# Tuning a nanobody against a bacterial DUF2442 protein

The target was a bacterial protein containing a DUF2442 domain. Its site combined an acidic strand and neighboring helix with an arginine-bearing loop and an aromatic patch near the C-terminus.

Target sequence: MLSINSAKYADKYNLQLTFNNGREGMVNLEDIVLKDKRKIFLKLKDISNFKNFKVDHSTVVWFNELDLAPEYLFYLAFKEDKNLQGQFKKWGYIA

Starting nanobody, numbered sequentially along the chain: QVQLQESGGGLVQAGGSLRLSCAASGRTLRIHAMGWFRQAPGKEREFVTAITRNGGRTNYADSVKGRFTISRDNAKNTAYLQMNSLKPEDTAVYYCAGLDVGLLSEPEDYDYWGQGTQVTVSS

Computed backbone of the complex, before any changes:
Amino acid sequence: MLSINSAKYADKYNLQLTFNNGREGMVNLEDIVLKDKRKIFLKLKDISNFKNFKVDHSTVVWFNELDLAPEYLFYLAFKEDKNLQGQFKKWGYIA
Amino acid sequence: QVQLQESGGGLVQAGGSLRLSCAASGRTLRIHAMGWFRQAPGKEREFVTAITRNGGRTNYADSVKGRFTISRDNAKNTAYLQMNSLKPEDTAVYYCAGLDVGLLSEPEDYDYWGQGTQVTVSS
């Protein structure tokens, strides 16, 4: 089962993540933070709130109530990797 | 495409038990959390409970704590709702829902919905 071992704030809406499969990657969350209309993401537009995350229950969590699936974070980190496209299709993130 | 199908609803006497199942099919790995909502006639849909796939986080509405238990079998892509000590006030259509991202108790955050299963608790 995919999980997050560590997360560090990089800049803007970017996090540097280490996954339990040994991969490391930069995740850009700008699109979900700026384009999603759910109230919880409006709070994340404030960079001080975005920086105030933790790794809990094997993923990145904000406000002790908003967490993102490790598979989604992995997809965002490696979505351009040609060798992973079949997996992302199987996961349902691409057609 | 994700499809959710509820089963296990029916008629039960007060004090009794039912177990609901929600089977997910299609591209189910994108579902981060599965939840149950219910709607009685003439009332708003209300949150009952939800469980995340990875972290084991669970959340229960106060009205069902101690009586209802949610569980999940990831190998079968199925969530279960064990309902014990049922009361007439629990009578409702119960909906399974799936969430990619968002707050577990907010129905507007859920991306996928089943068609519902009727639970009727007689006094």
């Amino acid at each position: 089962m995919l999980s997050i071992n560590s997360a560090k704030y990089a800049d803007k809406y970017n996090l540097q993540l280490t996954f339990n499969n040994g991969r490391e990657g930069m995740v850009n969350l700008e699109d979900i933070v700026l384009k999603d209309k759910r109230k919880i993401f409006l709070k994340l537009k404030d960079i001080s709130n975005f920086k105030n995350f933790k790794v809990d229950h094997s993923t990145v969590v904000w406000f002790n109530e908003l967490d993102l699936a490790p598979e989604y974070l992995f997809y965002l980190a490696f979505k351009e990797d040609k060798n992973l496209q079949g997996q992302f299709k199987k996961w349902g993130y691409i057609a | 495409q994700v499809q959710l199908q509820e089963s296990g609803g029916g008629l039960v006497q007060a004090g009794g038990s039912l177990r609901l199942s929600c089977a997910a099919s299609g591209r189910t790995l994108r579902i981060h959390a599965m939840g149950w909502f219910r709607q009685a006639p003439g009332k708003e849909r209300e949150f009952v409970t939800a469980i995340t796939r990875n972290g084991g986080r669970t959340n229960y509405a106060d009205s069902v704590k101690g009586r209802f238990t949610i569980s999940r079998d990831n190998a079968k892509n199925t969530a279960y709702l064990q309902m014990n000590s049922l009361k007439p006030e629990d009578t409702a259509v119960y909906y399974c829902a799936g969430l990619d991202v968002g707050l577990l108790s907010e129905p507007e955050d859920y991306d996928y919905w089943g068609q519902g299963t009727q639970v009727t608790v007689s006094s």

Nothing was measured in a lab: all structures and outcomes were computed by a prediction model.

## CDR1 and CDR2 along the acidic stretch

The first variant combined Asn54Phe in CDR2 with Val101Glu in CDR3. Asn54 had hydrogen-bonded to target Glu71, while Val101 lay against target Ile32, Phe41 and Leu68. The model suggested that the pair hindered recognition, and it found no reliable pose. Putting a charge among greasy side chains may have been costly, as may losing the hydrogen bond.

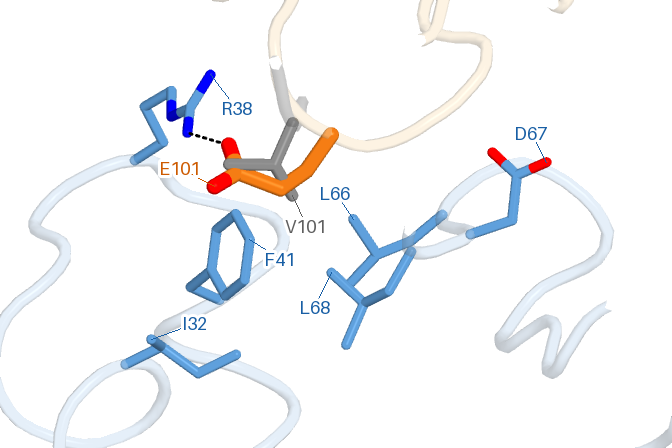
Val101Glu near target Ile32, Phe41 and Leu68, with the old side chain gray, the new one orange and the target's residues blue. Dashes in these pictures mark polar contacts in a single prediction; only those that persist from model to model count as bonds in the text.

Next came Arg27Asn, Thr52Val and Arg53Thr. Arg27 had rested on target Gly92, Thr52 grazed target Asp67, and Arg53 formed a salt bridge with target Glu71. The predicted takeaway: binding deteriorated. No convincing complex emerged, possibly because the salt bridge was gone.

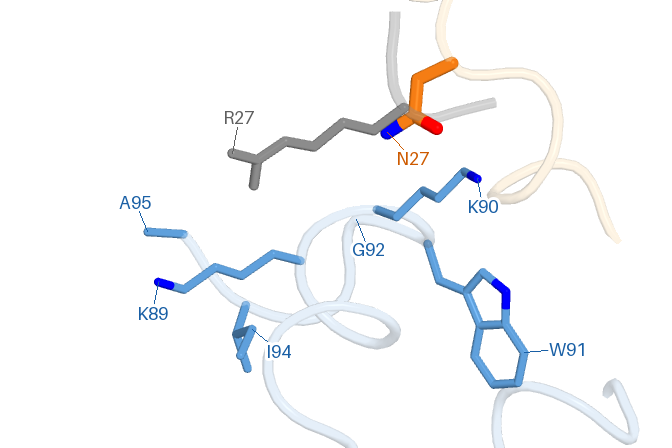
Arg27Asn near target Lys89, Trp91 and Gly92.

Ile31Phe changed a CDR1 residue with no consistent target contact. Predicted affinity was maintained. The phenylalanine found no partner either, so the starting design remained the running best.

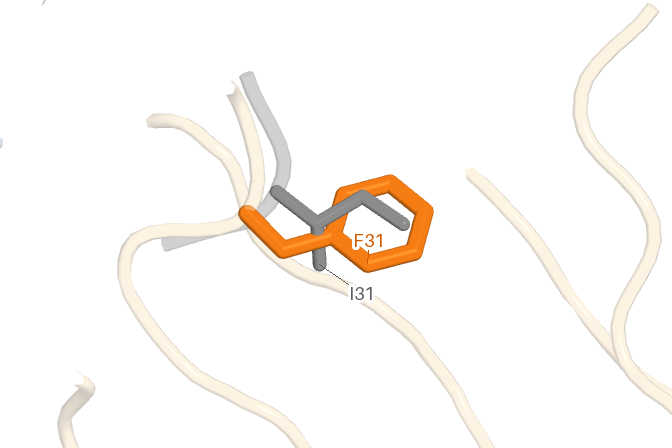
Ile31Phe, with no target residue close enough to draw.

Leu29Phe, Arg53Glu and Arg57Leu went in together. Leu29 had touched target Trp91, while Arg53 and Arg57 paired with target Glu71 and Asp67, respectively. The combination was expected to lower affinity. The model could not place this binder reliably, plausibly because both salt bridges were removed and an acid now faced an acid.

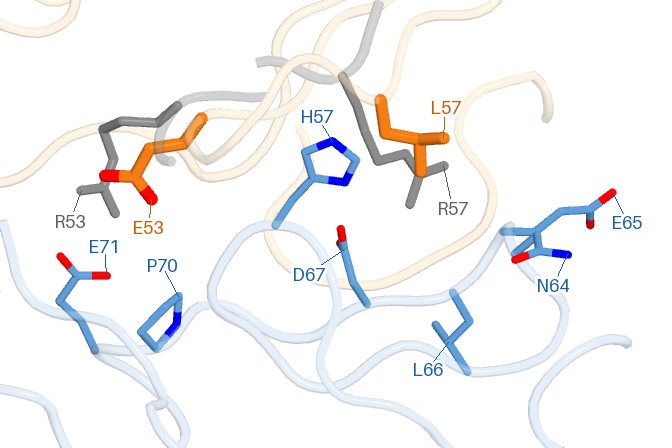
Arg57Leu and Arg53Glu near target Asp67 and Glu71.

The next variant carried His32Tyr, Gly102Ser and Asp111Thr. His32 had hydrogen-bonded to target Asp67, Gly102 brushed the same strand, and Asp111 paired with target Arg38. The model suggested enhanced recognition, making this the running best. Tyr32 kept the histidine's contacts, and Ser102 added a hydrogen bond to the backbone of target Asp67. Thr111 lost contact, but binder Asp100 took up a salt bridge with target Arg38. The extra anchoring on the strand may have helped, though no swap was tested alone.

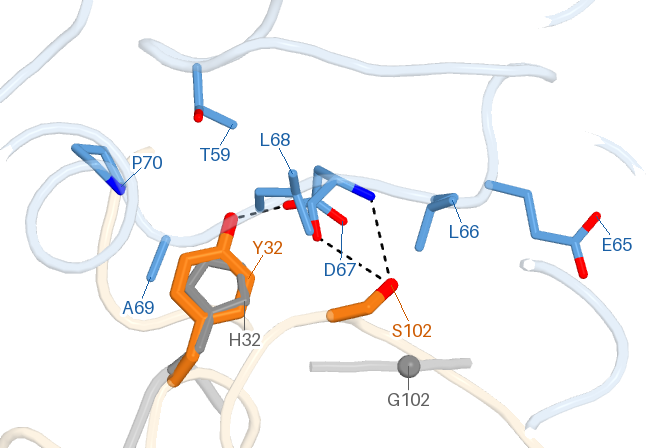
His32Tyr and Gly102Ser around target Asp67 and Ala69.

Arg27Gly removed a side chain that, in the running best, reached target Gly92 and the backbone of target Lys89. The takeaway from the prediction: binding improved, and the swap was kept. Gly27 made no lasting contact, but binder Tyr32 now met target Leu68, and binder Asn54 regained a bond to target Glu71 lost in the previous variant. A more flexible CDR1 perhaps let the loops settle better.

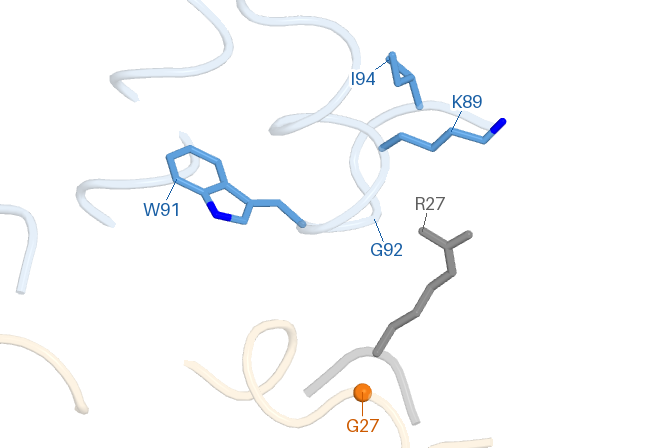
Arg27Gly near target Lys89 and Gly92.

## The central strand and its flanks

Tyr32Ser, Gly55Thr and Leu99Val followed. Tyr32 had hydrogen-bonded to target Asp67 and covered the stretch through Pro70; Gly55 and Leu99 only skimmed the target. Modelled affinity worsened. Thr55 gained a bond to target Asp67 and Val99 remained peripheral, but Ser32 hardly reached target Ala69. Losing the ring's broad contact probably outweighed the new bond.

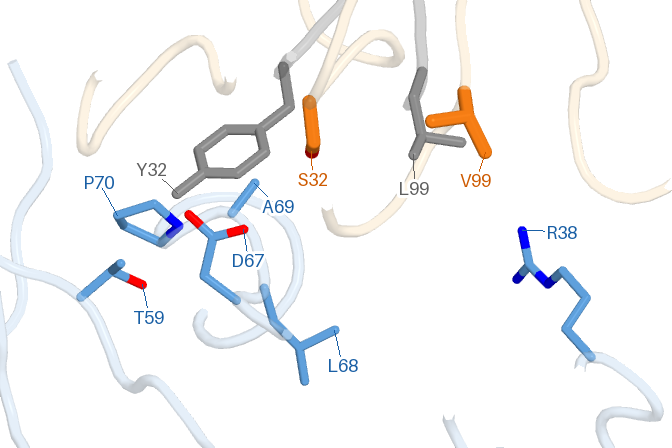
Tyr32Ser and Leu99Val with target Arg38, Asp67, Ala69 and Pro70.

Thr52Gly, Arg57Lys and Leu103Asn came next. Thr52 had been marginal, and Leu103 bonded through its backbone to target Asp67. Arg57 paired with that aspartate, bonded to the backbone of target Asn64 and lay across target His57, Val61 and Glu65. These swaps were expected to lower affinity. Lys57 kept only the salt bridge, and Asn103 lost the backbone bond. Charge alone may not replace arginine's flat, hydrogen-bonding head.

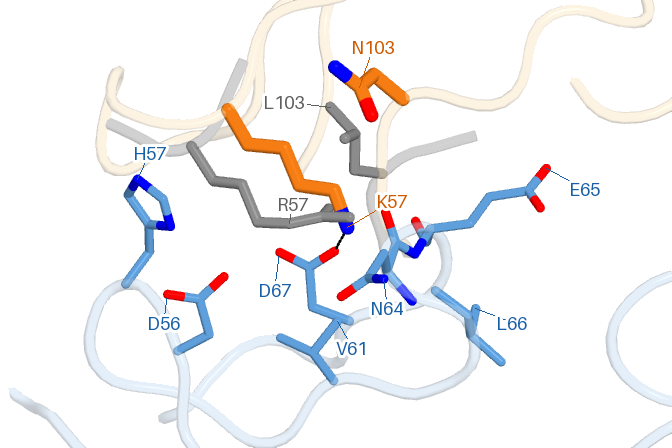
Arg57Lys and Leu103Asn near target His57, Glu65 and Asp67.

Leu103Ile then changed only the residue whose backbone bonded to target Asp67. The model suggested that recognition was essentially unaffected, and the swap was not kept. Ile103 lost that bond, but binder Ser102 picked up contacts with target Glu65 and Leu66, perhaps compensating.

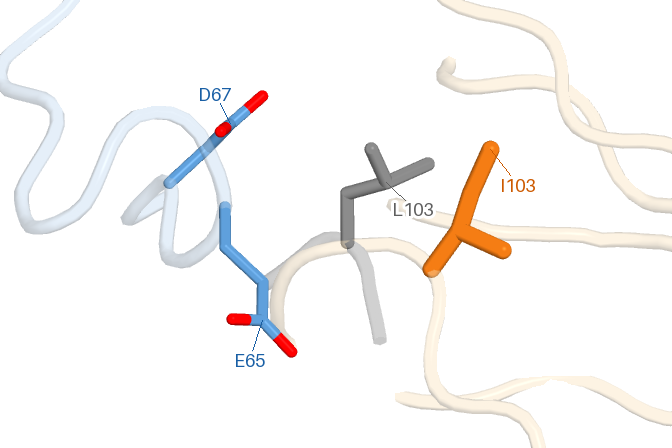
Leu103Ile beside target Glu65 and Asp67.

Another variant combined Thr52Ser, Leu104Ile and Thr111Asp. Thr52 had grazed target Asp67, Leu104 leaned on target Ile40, and Thr111 had no regular partner. The computed takeaway: binding deteriorated sharply. Yet Ile104 kept its contact, and Asp111 restored a salt bridge with target Arg38. Ser52 lost touch, and binder Tyr32 and Asn54 shed some contacts, but these changes did not clearly explain so large a drop.

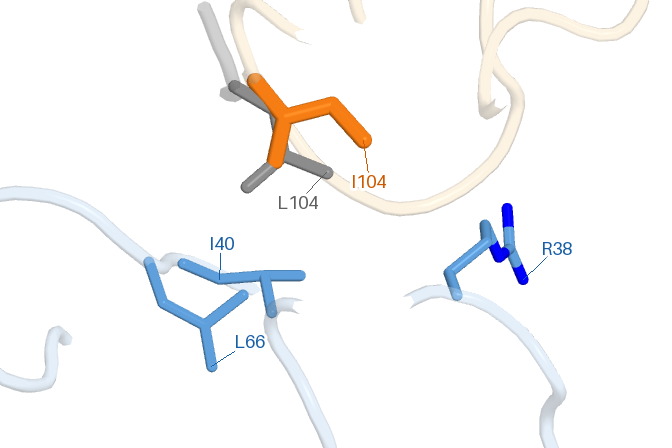
Leu104Ile near target Arg38, Ile40 and Leu66.

Gly56Ser altered a CDR2 residue that had only brushed target His57. Predicted affinity worsened. Ser56 packed against that histidine and made a backbone hydrogen bond to it, but binder Arg53 and Asn54 lost contacts with target Met1 and Leu2, respectively. The loop may have needed glycine's freedom to reach the target's N-terminus.

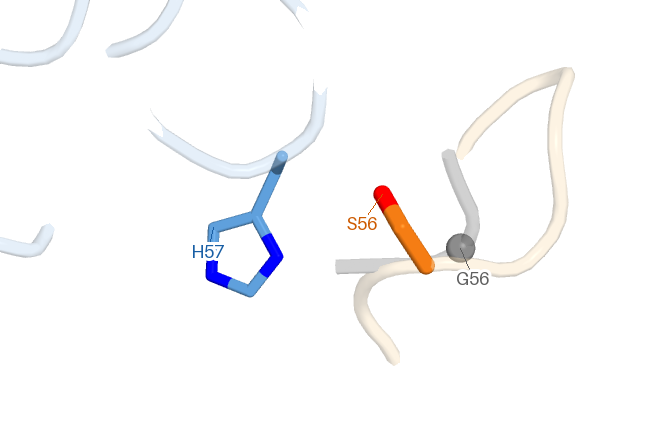
Gly56Ser beside target His57.

## The aromatic patch and the adjoining loops

Leu29Glu was paired with Asp100Leu. Leu29 had packed against target Glu71 and Trp91, while Asp100 held its salt bridge with target Arg38. The pair was expected to raise affinity greatly and became the running best. Glu29 barely reached target Lys90 and Trp91, whereas Leu100 settled onto target Gly92 and Tyr93, bonding to the latter through its backbone. Covering this patch was plausibly worth more than an exposed salt bridge, although neither swap was isolated.

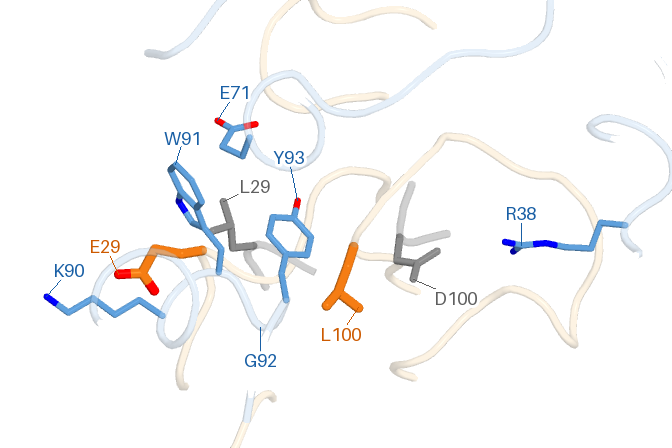
Asp100Leu and Leu29Glu with target Arg38, Trp91, Gly92 and Tyr93.

Tyr32His, Leu100Lys and Ser102Gly were then combined. Tyr32 and Ser102 had both hydrogen-bonded to target Asp67, and Leu100 covered target Gly92 and Tyr93. The model suggested severely hindered recognition, with no dependable pose. His32 and Gly102 had been compatible with a pose in the starting design, so the charge at 100 was a suspect, but reversing those earlier swaps may also have hurt.

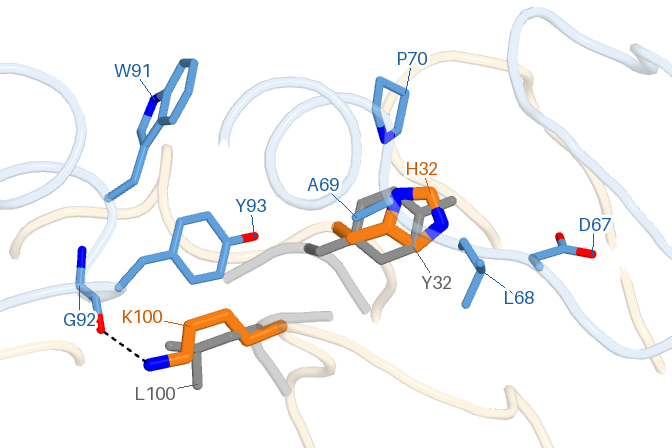
Tyr32His and Leu100Lys near target Asp67, Ala69 and Tyr93.

Asn54Ser came with Ser102Gly. Asn54 had bonded to target Glu71 and the backbone of target Leu2, and Ser102 to both the side chain and backbone of target Asp67. The takeaway, as predicted: binding deteriorated steeply. The binder had no clear placement, likely because two polar anchors were disturbed at once.

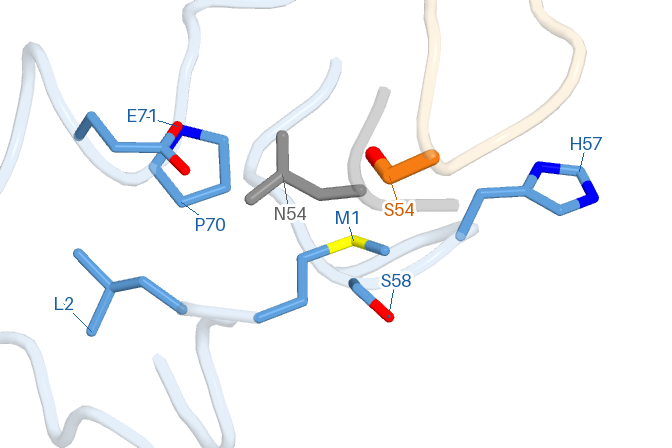
Asn54Ser near target Met1, Leu2, Pro70 and Glu71.

Tyr32Val alone replaced the ring that bonded to target Asp67 and lay over Ala69 and Pro70. Modelled affinity worsened dramatically, and no trustworthy pose remained. Valine is short and has no hydroxyl, so it probably supplied neither the reach nor the hydrogen bond.

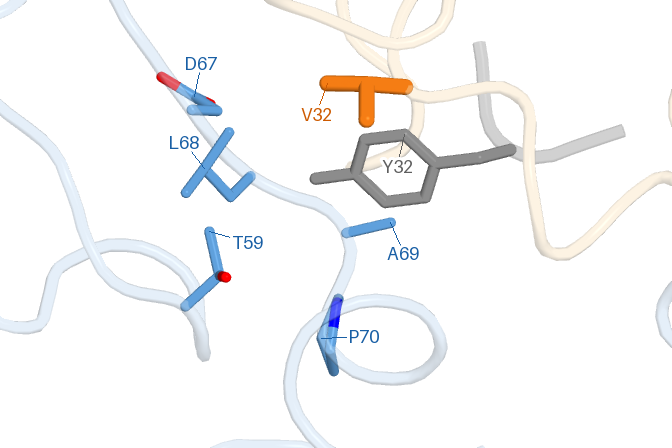
Tyr32Val near target Asp67, Ala69 and Pro70.

Tyr32Ile was tried with Asp109Glu, changing that same ring and an aspartate paired with target Arg38. This was expected to lower affinity greatly. Again no pose was convincing. Given the valine result, losing the tyrosine could have sufficed, leaving the effect of Glu109 unknown.

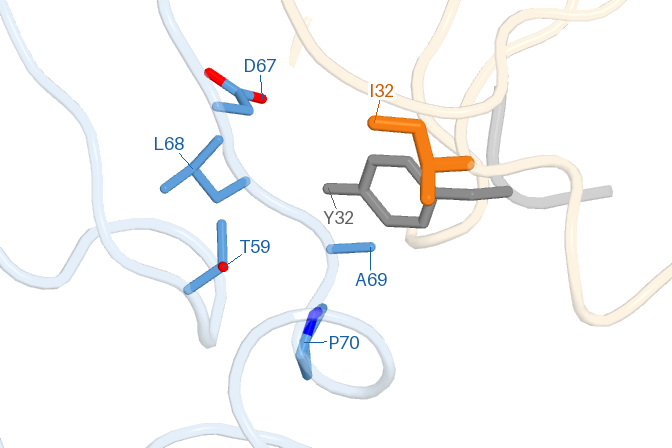
Tyr32Ile near target Asp67, Ala69 and Pro70.

## The whole interface

The best design overall carried Arg27Gly, Leu29Glu, His32Tyr, Asp100Leu, Gly102Ser and Asp111Thr. It was predicted to bind far better than the start, with a confidently modelled interface.

Final sequence: QVQLQESGGGLVQAGGSLRLSCAASGGTERIYAMGWFRQAPGKEREFVTAITRNGGRTNYADSVKGRFTISRDNAKNTAYLQMNSLKPEDTAVYYCAGLLVSLLSEPEDYTYWGQGTQVTVSS

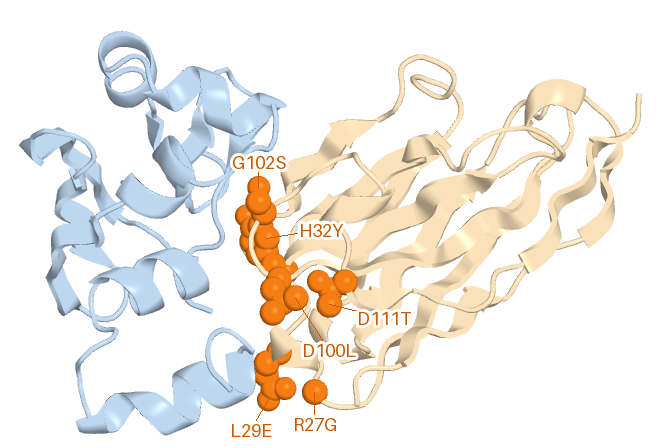
The final complex, with the target pale blue, the binder pale orange and side chains that differ from the start as orange spheres.

The predictions favored surrounding target Asp67 with hydrogen-bonding partners: binder Tyr32, Arg57 and Ser102. Position 32 had the clearest requirement, apparently a polar aromatic ring that also covered target Ala69 and Pro70. The favored design held target Glu71 with Arg53 and Asn54, covered target Gly92 and Tyr93 with a hydrophobic Leu100, and paired Asp109 with target Arg38. Most of these preferences rested on combined swaps.

Glycine was favored at binder positions 27 and 56, while 31 and 103 allowed some hydrophobic variation. The predictions argued against small or aliphatic residues at 32 and, less directly, against losing the CDR2 arginines or placing charge at 100 or 101. A new contact at the rim was no guarantee of a better design, especially when established contacts slipped.